Redesigning an antibody Fv against a DUF2095 protein

The target is a DUF2095 domain-containing protein from the TACK group of archaea, possibly one domain of a longer chain. Its binding site spans a helix with acidic and hydrophobic side chains, the N-terminus and an arginine-rich C-terminal tail.

Target sequence: MSEWARRAHHYLNVTGRLRGFRNLSEGQRYEVIREGILEFMRDNPIGEDEAEEALEWFLARRKIHEARVFAKVMGLRIGRRRV

Starting Fv: VH: EVQLQESGPSLVKPSQTLSLTCSVTGDSEFLGPESWIRKFPGNKLEYMGYISEFGRTVYHPSLKSRISITRDTSKNQYYLQLNSVTTEDTATYYCASQYDFVWGAGTTVTVSS VL: DIVLTQSPATLSVTPGDSVSLSCRASQSISDDLHWYQQKSHESPRLLIKYATESASGIPSRFSGSGSGTDFTLSINSVETEDFGMYFCQQSKTSPRTFGGGTKLEIK

The two are predicted to dock like this:
């Protein structure tokens, strides 16, 4: 549904921001994704109406780090199911 | 593992409202959109609509005037209402989790006098 | 609405054969195409998500390919348990839509 989210994820991949990602701490992972997302947003603005769809795109494809960063940046909450 | 189970009447008369409940159990890291899908006689599938984790609904245009999807997140239950049914609404109704791609077992609803 | 055209409607094969099922979209849906199997009296089971990604627990003989408008589900060496209906489903554009299905049956 969200072409914005697809393009944002592609941007992270092609700029090498995800290189070595699995070896980073959670704090480092957050900052790497945040820097990339904010950089992408400067040239690719997204409206509030589209933000929920973008978050859904990240969650549906299990892009958890991108989802958490994007939710924080846009002031959205990620719902959790209790176990 | 997420499990979904539909419940509701198996027989509804024309012009009445069809009401179904989807109960969701099991482990999932995130709340996600819940969908209603039906399968007509003859193996045709129709995606009726869904409710997002933010409460936003998206309906099939042909159903928009008579469908309502709602939820109670404290009970992990989702609800379908379809108003003014006709015999053409006879189908097996499924609920499904979008993020887990899991479907309920389905419930067959017959609309007949 | 995006129309998904599945072909053939029926595919009769002998166990051990390899087959390909086609799903064609009326406009580009990128990789937002999913494949389901549905056997008699069962709910659909996800085989492939996002055109090429195998679902958890799905045998390796199932694979998906394609993007844009033309998509293929391949089954290498069909087993007796594989007979049933196969549906493609797109999630790119509302309303989400299904193909008409392909019935895989024993020759």
């Amino acid at each position: 549904m969200s072409e914005w989210a697809r393009r944002a994820h592609h941007y992270l991949n092609v700029t090498g921001r995800l290189r070595g990602f699995r070896n980073l701490s959670e704090g480092q992972r957050y900052e790497v994704i945040r820097e990339g997302i904010l950089e992408f947003m400067r040239d690719n603005p997204i409206g509030e109406d589209e933000a929920e769809e973008a978050l859904e795109w990240f969650l549906a494809r299990r892009k958890i780090h991108e989802a958490r960063v994007f939710a924080k940046v846009m002031g959205l909450r990620i719902g959790r199911r209790r176990v | 593992e997420v499990q979904l189970q539909e419940s509701g009447p198996s027989l509804v008369k024309p012009s009445q409202t069809l009401s179904l409940t989807c109960s969701v159990t099991g482990d999932s890291e995130f709340l996600g959109p819940e969908s209603w899908i039906r399968k007509f006689p003859g193996n045709k599938l129709e995606y009726m609509g869904y409710i997002s984790e933010f409460g936003r609904t998206v309906y099939h245009p042909s159903l928009k005037s008579r469908i309502s999807i709602t939820r109670d997140t404290s009970k992990n239950q989702y609800y379908l209402q379809l108003n003014s049914v006709t015999t053409e609404d006879t189908a097996t109704y499924y609920c499904a989790s979008q993020y887990d791609f899991v479907w309920g077992a389905g419930t067959t609803v017959t609309v007949s006098s | 609405d995006i129309v998904l055209t599945q072909s053939p409607a029926t595919l009769s094969v002998t166990p051990g054969d390899s087959v390909s099922l086609s799903c064609r979209a009326s406009q580009s849906i990128s990789d937002d195409l999913h494949w389901y199997q549905q056997k008699s009296h069962e709910s659909p089971r996800l085989l492939i998500k996002y055109a090429t990604e195998s679902a958890s627990g799905i045998p390796s003989r199932f694979s998906g390919s394609g993007s844009g408008t033309d998509f293929t589900l391949s089954i290498n060496s069909v087993e007796t348990e594989d007979f049933g209906m196969y549906f493609c489903q797109q999630s790119k554009t509302s309303p989400r839509t299904f193909g008409g299905g392909t019935k895989l049956e024993i020759k």

All structures and outcomes here are computed, and none has been measured. Heavy- and light-chain residues carry H: and L:, target residues have no prefix, and numbering is sequential along each chain. Each mutant is compared with the parent sequence, the best design so far.

The first mutant is H:G26L/H:D27E/H:S52R/L:D31Y, and predicted affinity falls sharply. The model cannot place it reliably on the target. The three heavy-chain positions had little or no contact, but L:Asp31 in CDR-L1 formed salt bridges with Arg6 and Arg61. Tyrosine cannot supply that charge, which may contribute.

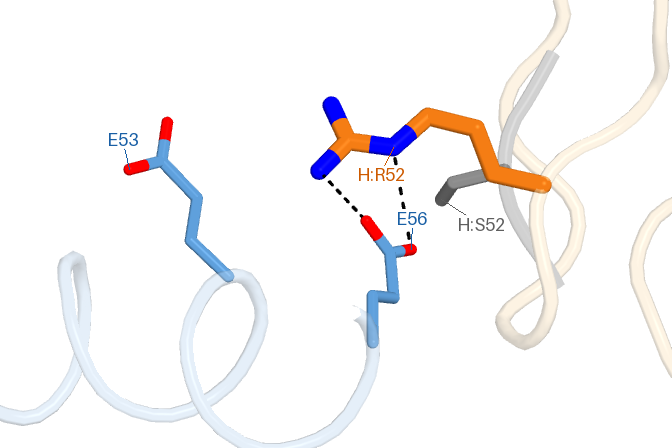
H:S52R near Glu53 and Glu56, with the old side chain gray, the new one orange and target residues blue. In every panel, a dashed line is a polar contact in that particular model; some don't hold up in repeat predictions, and the text doesn't count them.

H:L31K/H:E34I/H:Y99F/L:K92Y scores far below the parent, also without a dependable pose. H:Leu31 had held the tail through a backbone hydrogen bond to Gly79, H:Tyr99 lay on Leu59 and Ala60, and L:Lys92 paired with Glu3. With three contact sites altered together, the cause is unclear.

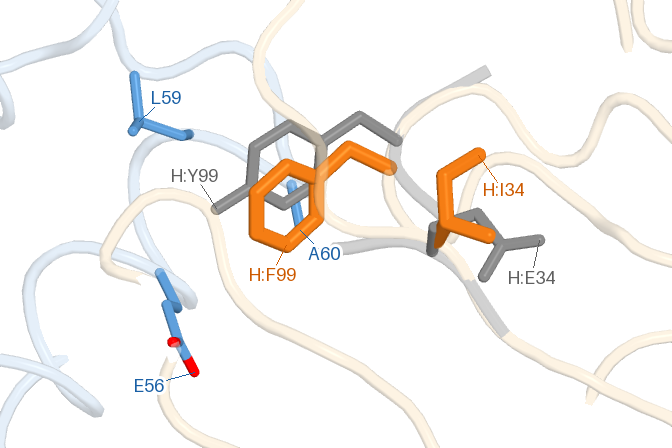
H:Y99F and H:E34I overlaid on the parent's pose, with Glu56, Leu59 and Ala60.

H:E29Y/H:F30L/L:K92Y/L:S94L is expected to reduce affinity greatly. Its binding mode is uncertain. It removes the charges that paired H:Glu29 with Arg68 and L:Lys92 with Glu3, and shrinks H:Phe30, which rested on Leu59, Ile64 and Ile78.

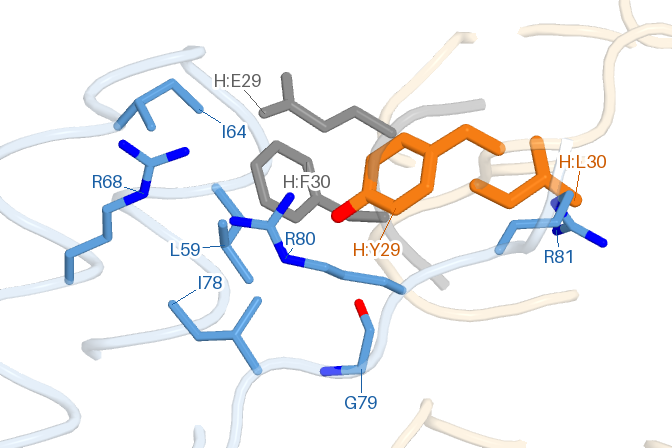
H:F30L and H:E29Y overlaid on the parent's pose, near Leu59, Ile64, Arg68 and Ile78.

With H:F30Y/H:E53Y/L:T93D/L:S94M, predicted affinity drops steeply and no clear pose emerges. Only H:Phe30 had substantial contacts. A hydroxyl may suit its hydrophobic patch poorly, though the other replacements could equally be responsible.

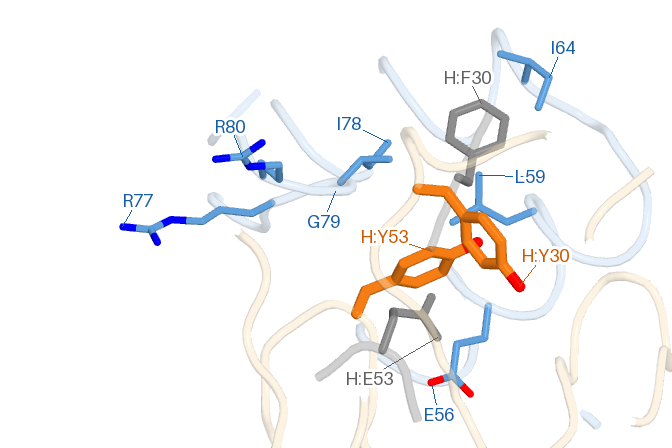
H:E53Y and H:F30Y with Glu56, Leu59, Ile64 and Ile78.

H:E53I/H:Y99F/L:S30R/L:K92Y is predicted to bind better. In CDR-H2, H:Glu53 only grazed the helix, whereas isoleucine lies against Glu56 and makes a backbone hydrogen bond with it. Removing an acid beside an acid plausibly helps. H:Phe99 in CDR-H3 keeps tyrosine's contacts, including a hydrogen bond to Arg62 that involves backbone, and adds Glu56. L:Arg30 takes over the Glu3 salt bridge from L:Lys92, despite sitting near the like-charged Arg6, while H:Arg56 loses its bridge to Glu56. All four replacements enter the parent sequence.

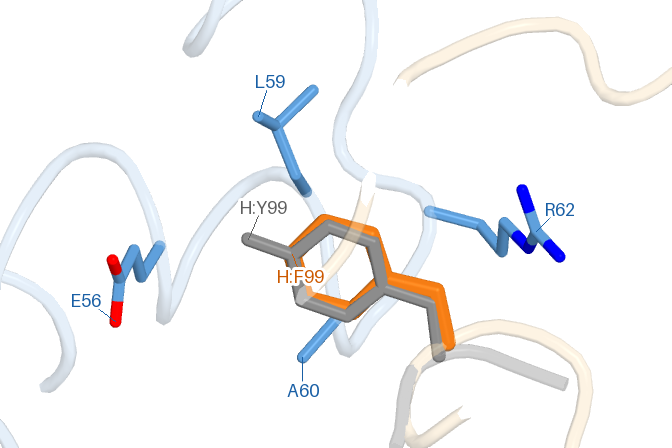
H:Y99F with Glu56, Leu59, Ala60 and Arg62.

H:S28Q/H:L31Q/H:F54S/L:Y50L scores well below this new parent. The model finds no trustworthy arrangement. H:Phe54 had covered Glu52, Leu55 and Leu76, and L:Tyr50 lay against Arg61. Losing both rings while changing two residues on the tail probably costs too much packing.

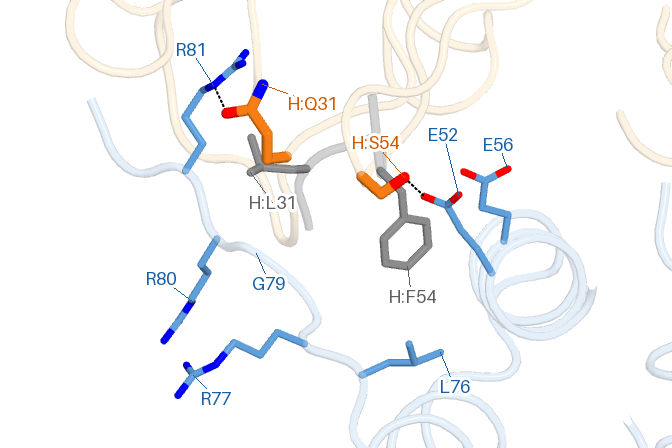
H:F54S and H:L31Q with Glu52, Leu76, Gly79 and Arg81.

For H:L31K/H:E34I/H:R56K/L:T93S, predicted affinity falls a long way, and the pose is unresolved. H:Glu34, which pairs with Arg81 in this parent, loses its charge, and H:Lys31 brings a positive charge toward the basic tail. That could be unfavorable, but the two conservative replacements cannot be excluded.

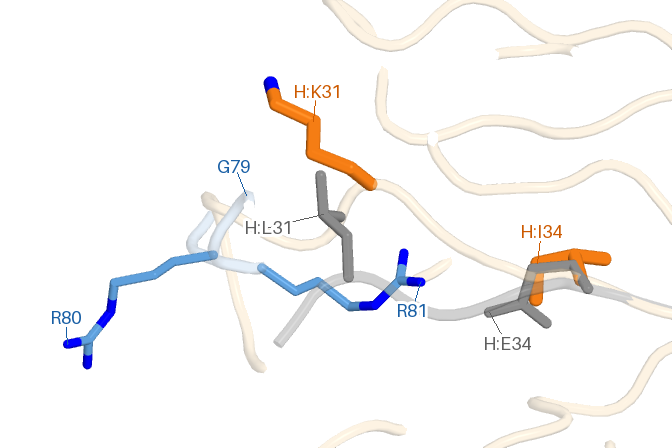
H:L31K and H:E34I overlaid on the parent's pose, beside Gly79, Arg80 and Arg81.

H:D27Y/H:F30M/H:R56N/L:D31Y is predicted to bind much worse. No reliable complex is obtained. Neutral side chains replace H:Arg56, which bridged Asp49 and Glu52, and L:Asp31, which bridged Arg61, so lost charge pairing is a reasonable suspect.

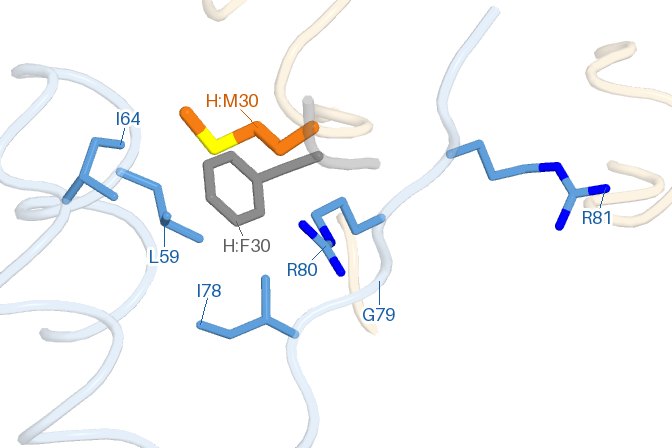
H:F30M among Leu59, Ile64 and Ile78.

H:G32S/H:R56K is expected to enhance affinity. Lysine preserves both salt bridges to Asp49 and Glu52, and H:Ser32 only brushes Arg81, as glycine did. The contacts do not explain the gain, but they show that either basic residue can serve this acidic pair. Both replacements are carried forward.

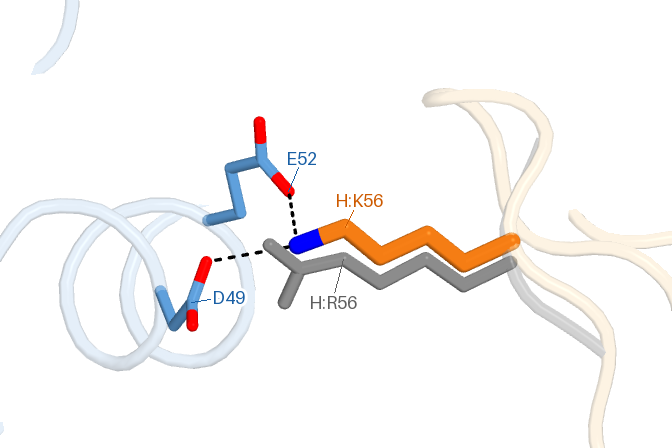
H:R56K facing Asp49 and Glu52.

H:L31K/H:E34I, now on its own, scores about level with the parent. H:Lys31 gives up leucine's packing and backbone hydrogen bond at Gly79, and H:Ile34 abandons the Arg81 salt bridge. These contacts appear dispensable here, so the pair alone may not explain the earlier drops. The parent sequence is unchanged.

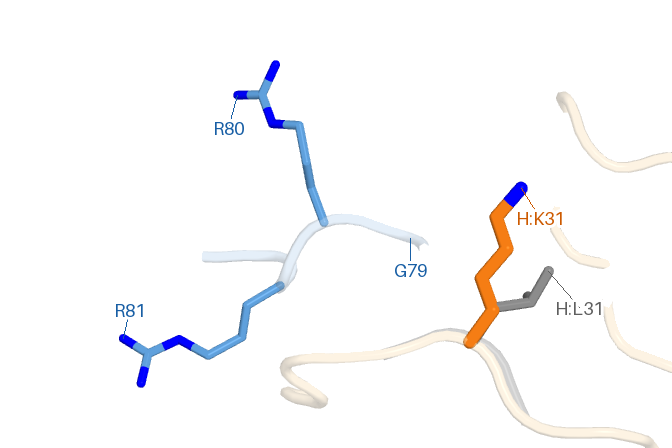
H:L31K beside Gly79, Arg80 and Arg81.

H:S28W/H:F30M/H:S32D/L:Y50E brings a large fall in predicted affinity. H:Trp28 loses serine's hydrogen bond to Arg81, H:Met30 reaches only Leu59, and H:Asp32 finds no partner. L:Glu50 lies against Arg61 without forming a salt bridge. H:Leu31 also loses its packing on Gly79 and H:Phe99 its bond to Arg62, suggesting a broadly loosened interface.

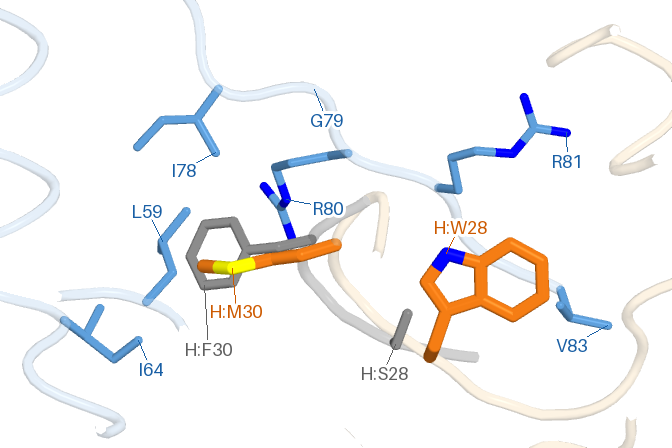
H:F30M and H:S28W with Leu59, Ile64, Ile78 and Arg81.

H:G26I/H:S32M/L:D32E/L:R96H scores below the parent. L:Glu32 keeps the Arg61 salt bridge and adds contact with Met1, while L:His96, like the arginine before it, stays off the target. The tail rearranges: H:Leu31 bonds to Ile78 instead of Gly79, and H:Glu29 and H:Asn76 bond to Arg80. H:Phe54 loses contact with Glu56. The bulkier CDR-H1 residues may drive this shift, and the new hydrogen bonds do not compensate.

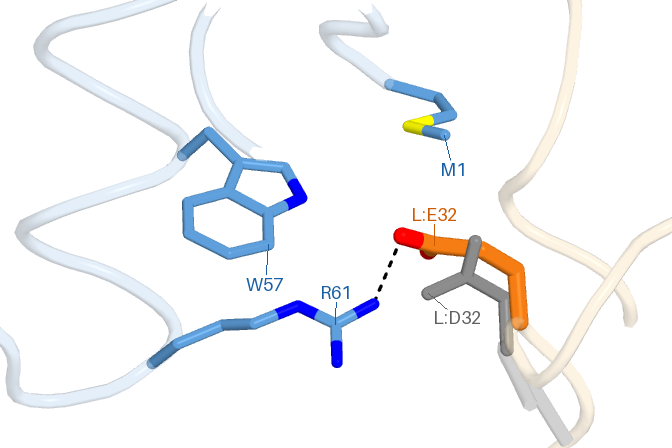
L:D32E with Met1, Trp57 and Arg61.

H:E29Q/H:S97M/H:D100F/L:D31G is expected to reduce affinity severely. Three salt bridges disappear: H:Glu29 with Arg68, H:Asp100 with Arg62 and L:Asp31 with Arg61. H:Phe100 still touches Arg62 but cannot balance its charge. The pose shifts, and the backbone bonds to Gly79 and Arg62 break, consistent with these acids helping to position the Fv.

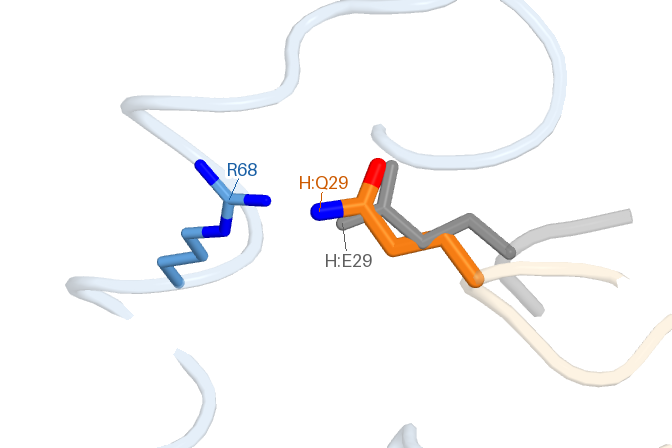
H:E29Q beside Arg68.

With H:F30L/L:E53Q/L:T93S/L:S94K, predicted affinity rises. L:Ser94 in CDR-L3 had no steady partner, but lysine reaches Glu53 on the target helix and forms a salt bridge. H:Leu30 keeps only Ile78 of phenylalanine's three partners, while neighboring H:Glu29 gains a backbone hydrogen bond with Arg81. L:Gln53 and L:Ser93 make no lasting contact. Either new bond could account for the gain, and all four replacements join the parent sequence. H:F30L and L:T93S both appeared earlier in low-scoring mutants, a reminder that a group's outcome does not judge each member.

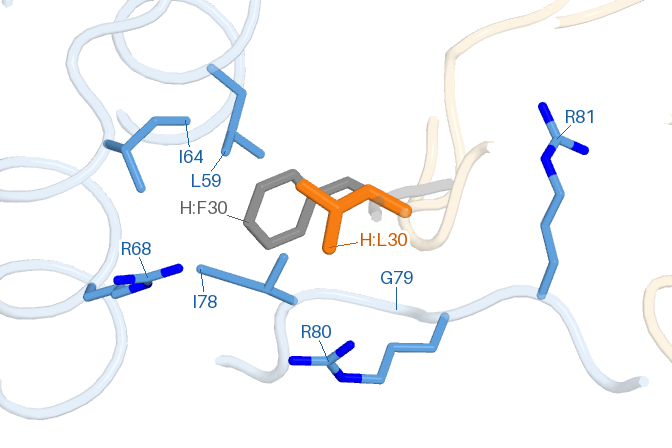
H:F30L with Leu59, Ile64, Ile78 and Arg81.

H:P33K/H:I53H/H:D100P/L:D32E is predicted to bind far worse, with no settled pose. It replaces the isoleucine lying on Glu56 and removes the acid paired with Arg62. Taking a proline out of one loop and putting one into another may also distort them.

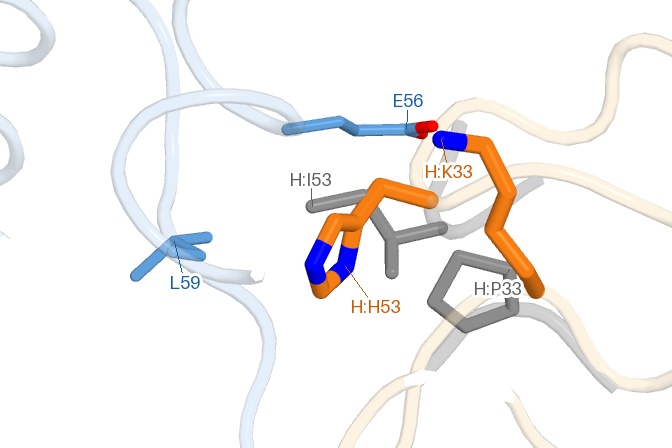
H:I53H and H:P33K overlaid on the parent's pose, near Glu56 and Leu59.

Predicted affinity also falls heavily for H:L30F/H:L31F/H:S52D/H:F99G. The complex cannot be modelled with confidence. Glycine removes the ring that covered Glu56, Leu59 and Ala60, H:Asp52 puts an acid near Glu56, and two larger residues face the tail. Any of these could contribute.

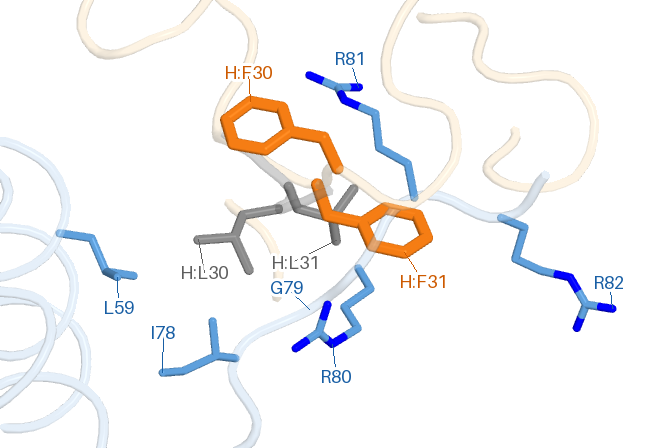
H:L30F and H:L31F overlaid on the parent's pose, with Ile78, Gly79 and Arg80.

H:S52R/H:D100G scores far below the parent. H:Arg52 packs against Glu53 and Glu56 and bridges to the latter, but H:Gly100 loses Arg62. Contacts also vanish between H:Phe54 and Glu56, H:Val24 and Arg81, and H:Asn76 and Arg82. The new salt bridge does not offset the losses, which may stem from the missing acid, crowding by arginine, or both.

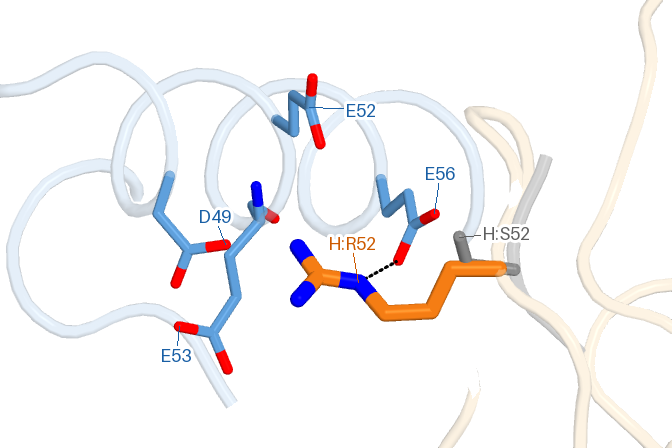
H:S52R with Asp49, Glu52, Glu53 and Glu56.

The best design overall combines H:F30L/H:G32S/H:E53I/H:R56K/H:Y99F with L:S30R/L:E53Q/L:K92Y/L:T93S/L:S94K. It is predicted to bind far better than the starting Fv, and its modelled interface is confident.

Final Fv: VH: EVQLQESGPSLVKPSQTLSLTCSVTGDSELLSPESWIRKFPGNKLEYMGYISIFGKTVYHPSLKSRISITRDTSKNQYYLQLNSVTTEDTATYYCASQFDFVWGAGTTVTVSS VL: DIVLTQSPATLSVTPGDSVSLSCRASQSIRDDLHWYQQKSHESPRLLIKYATQSASGIPSRFSGSGSGTDFTLSINSVETEDFGMYFCQQSYSKPRTFGGGTKLEIK

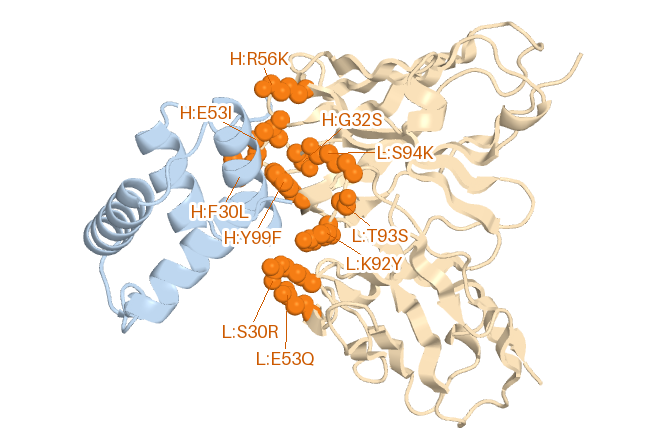
The final complex, with the target pale blue, the binder pale orange and side chains that differ from the start as orange spheres.

The predictions favor a binder that matches this target's charges patch by patch. Acids at L:31 and L:32 meet Arg61, and one at H:100 meets Arg62. Basic residues at H:56, L:94 and L:30 meet Asp49 and Glu52, Glu53, and Glu3, respectively. Between these, H:Ile53, H:Phe54 and H:Phe99 provide hydrophobic cover for the helix from Glu52 to Ala60, and L:Tyr50 lies against Arg61. Along the tail, H:Leu30 touches Ile78, H:Glu29 pairs with Arg80, and the CDR-H1 backbone bonds to Gly79 and Arg81, although H:31 and H:34 tolerate some change.

The models argue against removing the acid at H:100 or L:31, stripping the ring from H:54 or H:99, or placing a charged residue at H:52. Every mutant that did so scored far lower, though always alongside other replacements. A new contact appears most useful when the surrounding charge pairs and packing survive it.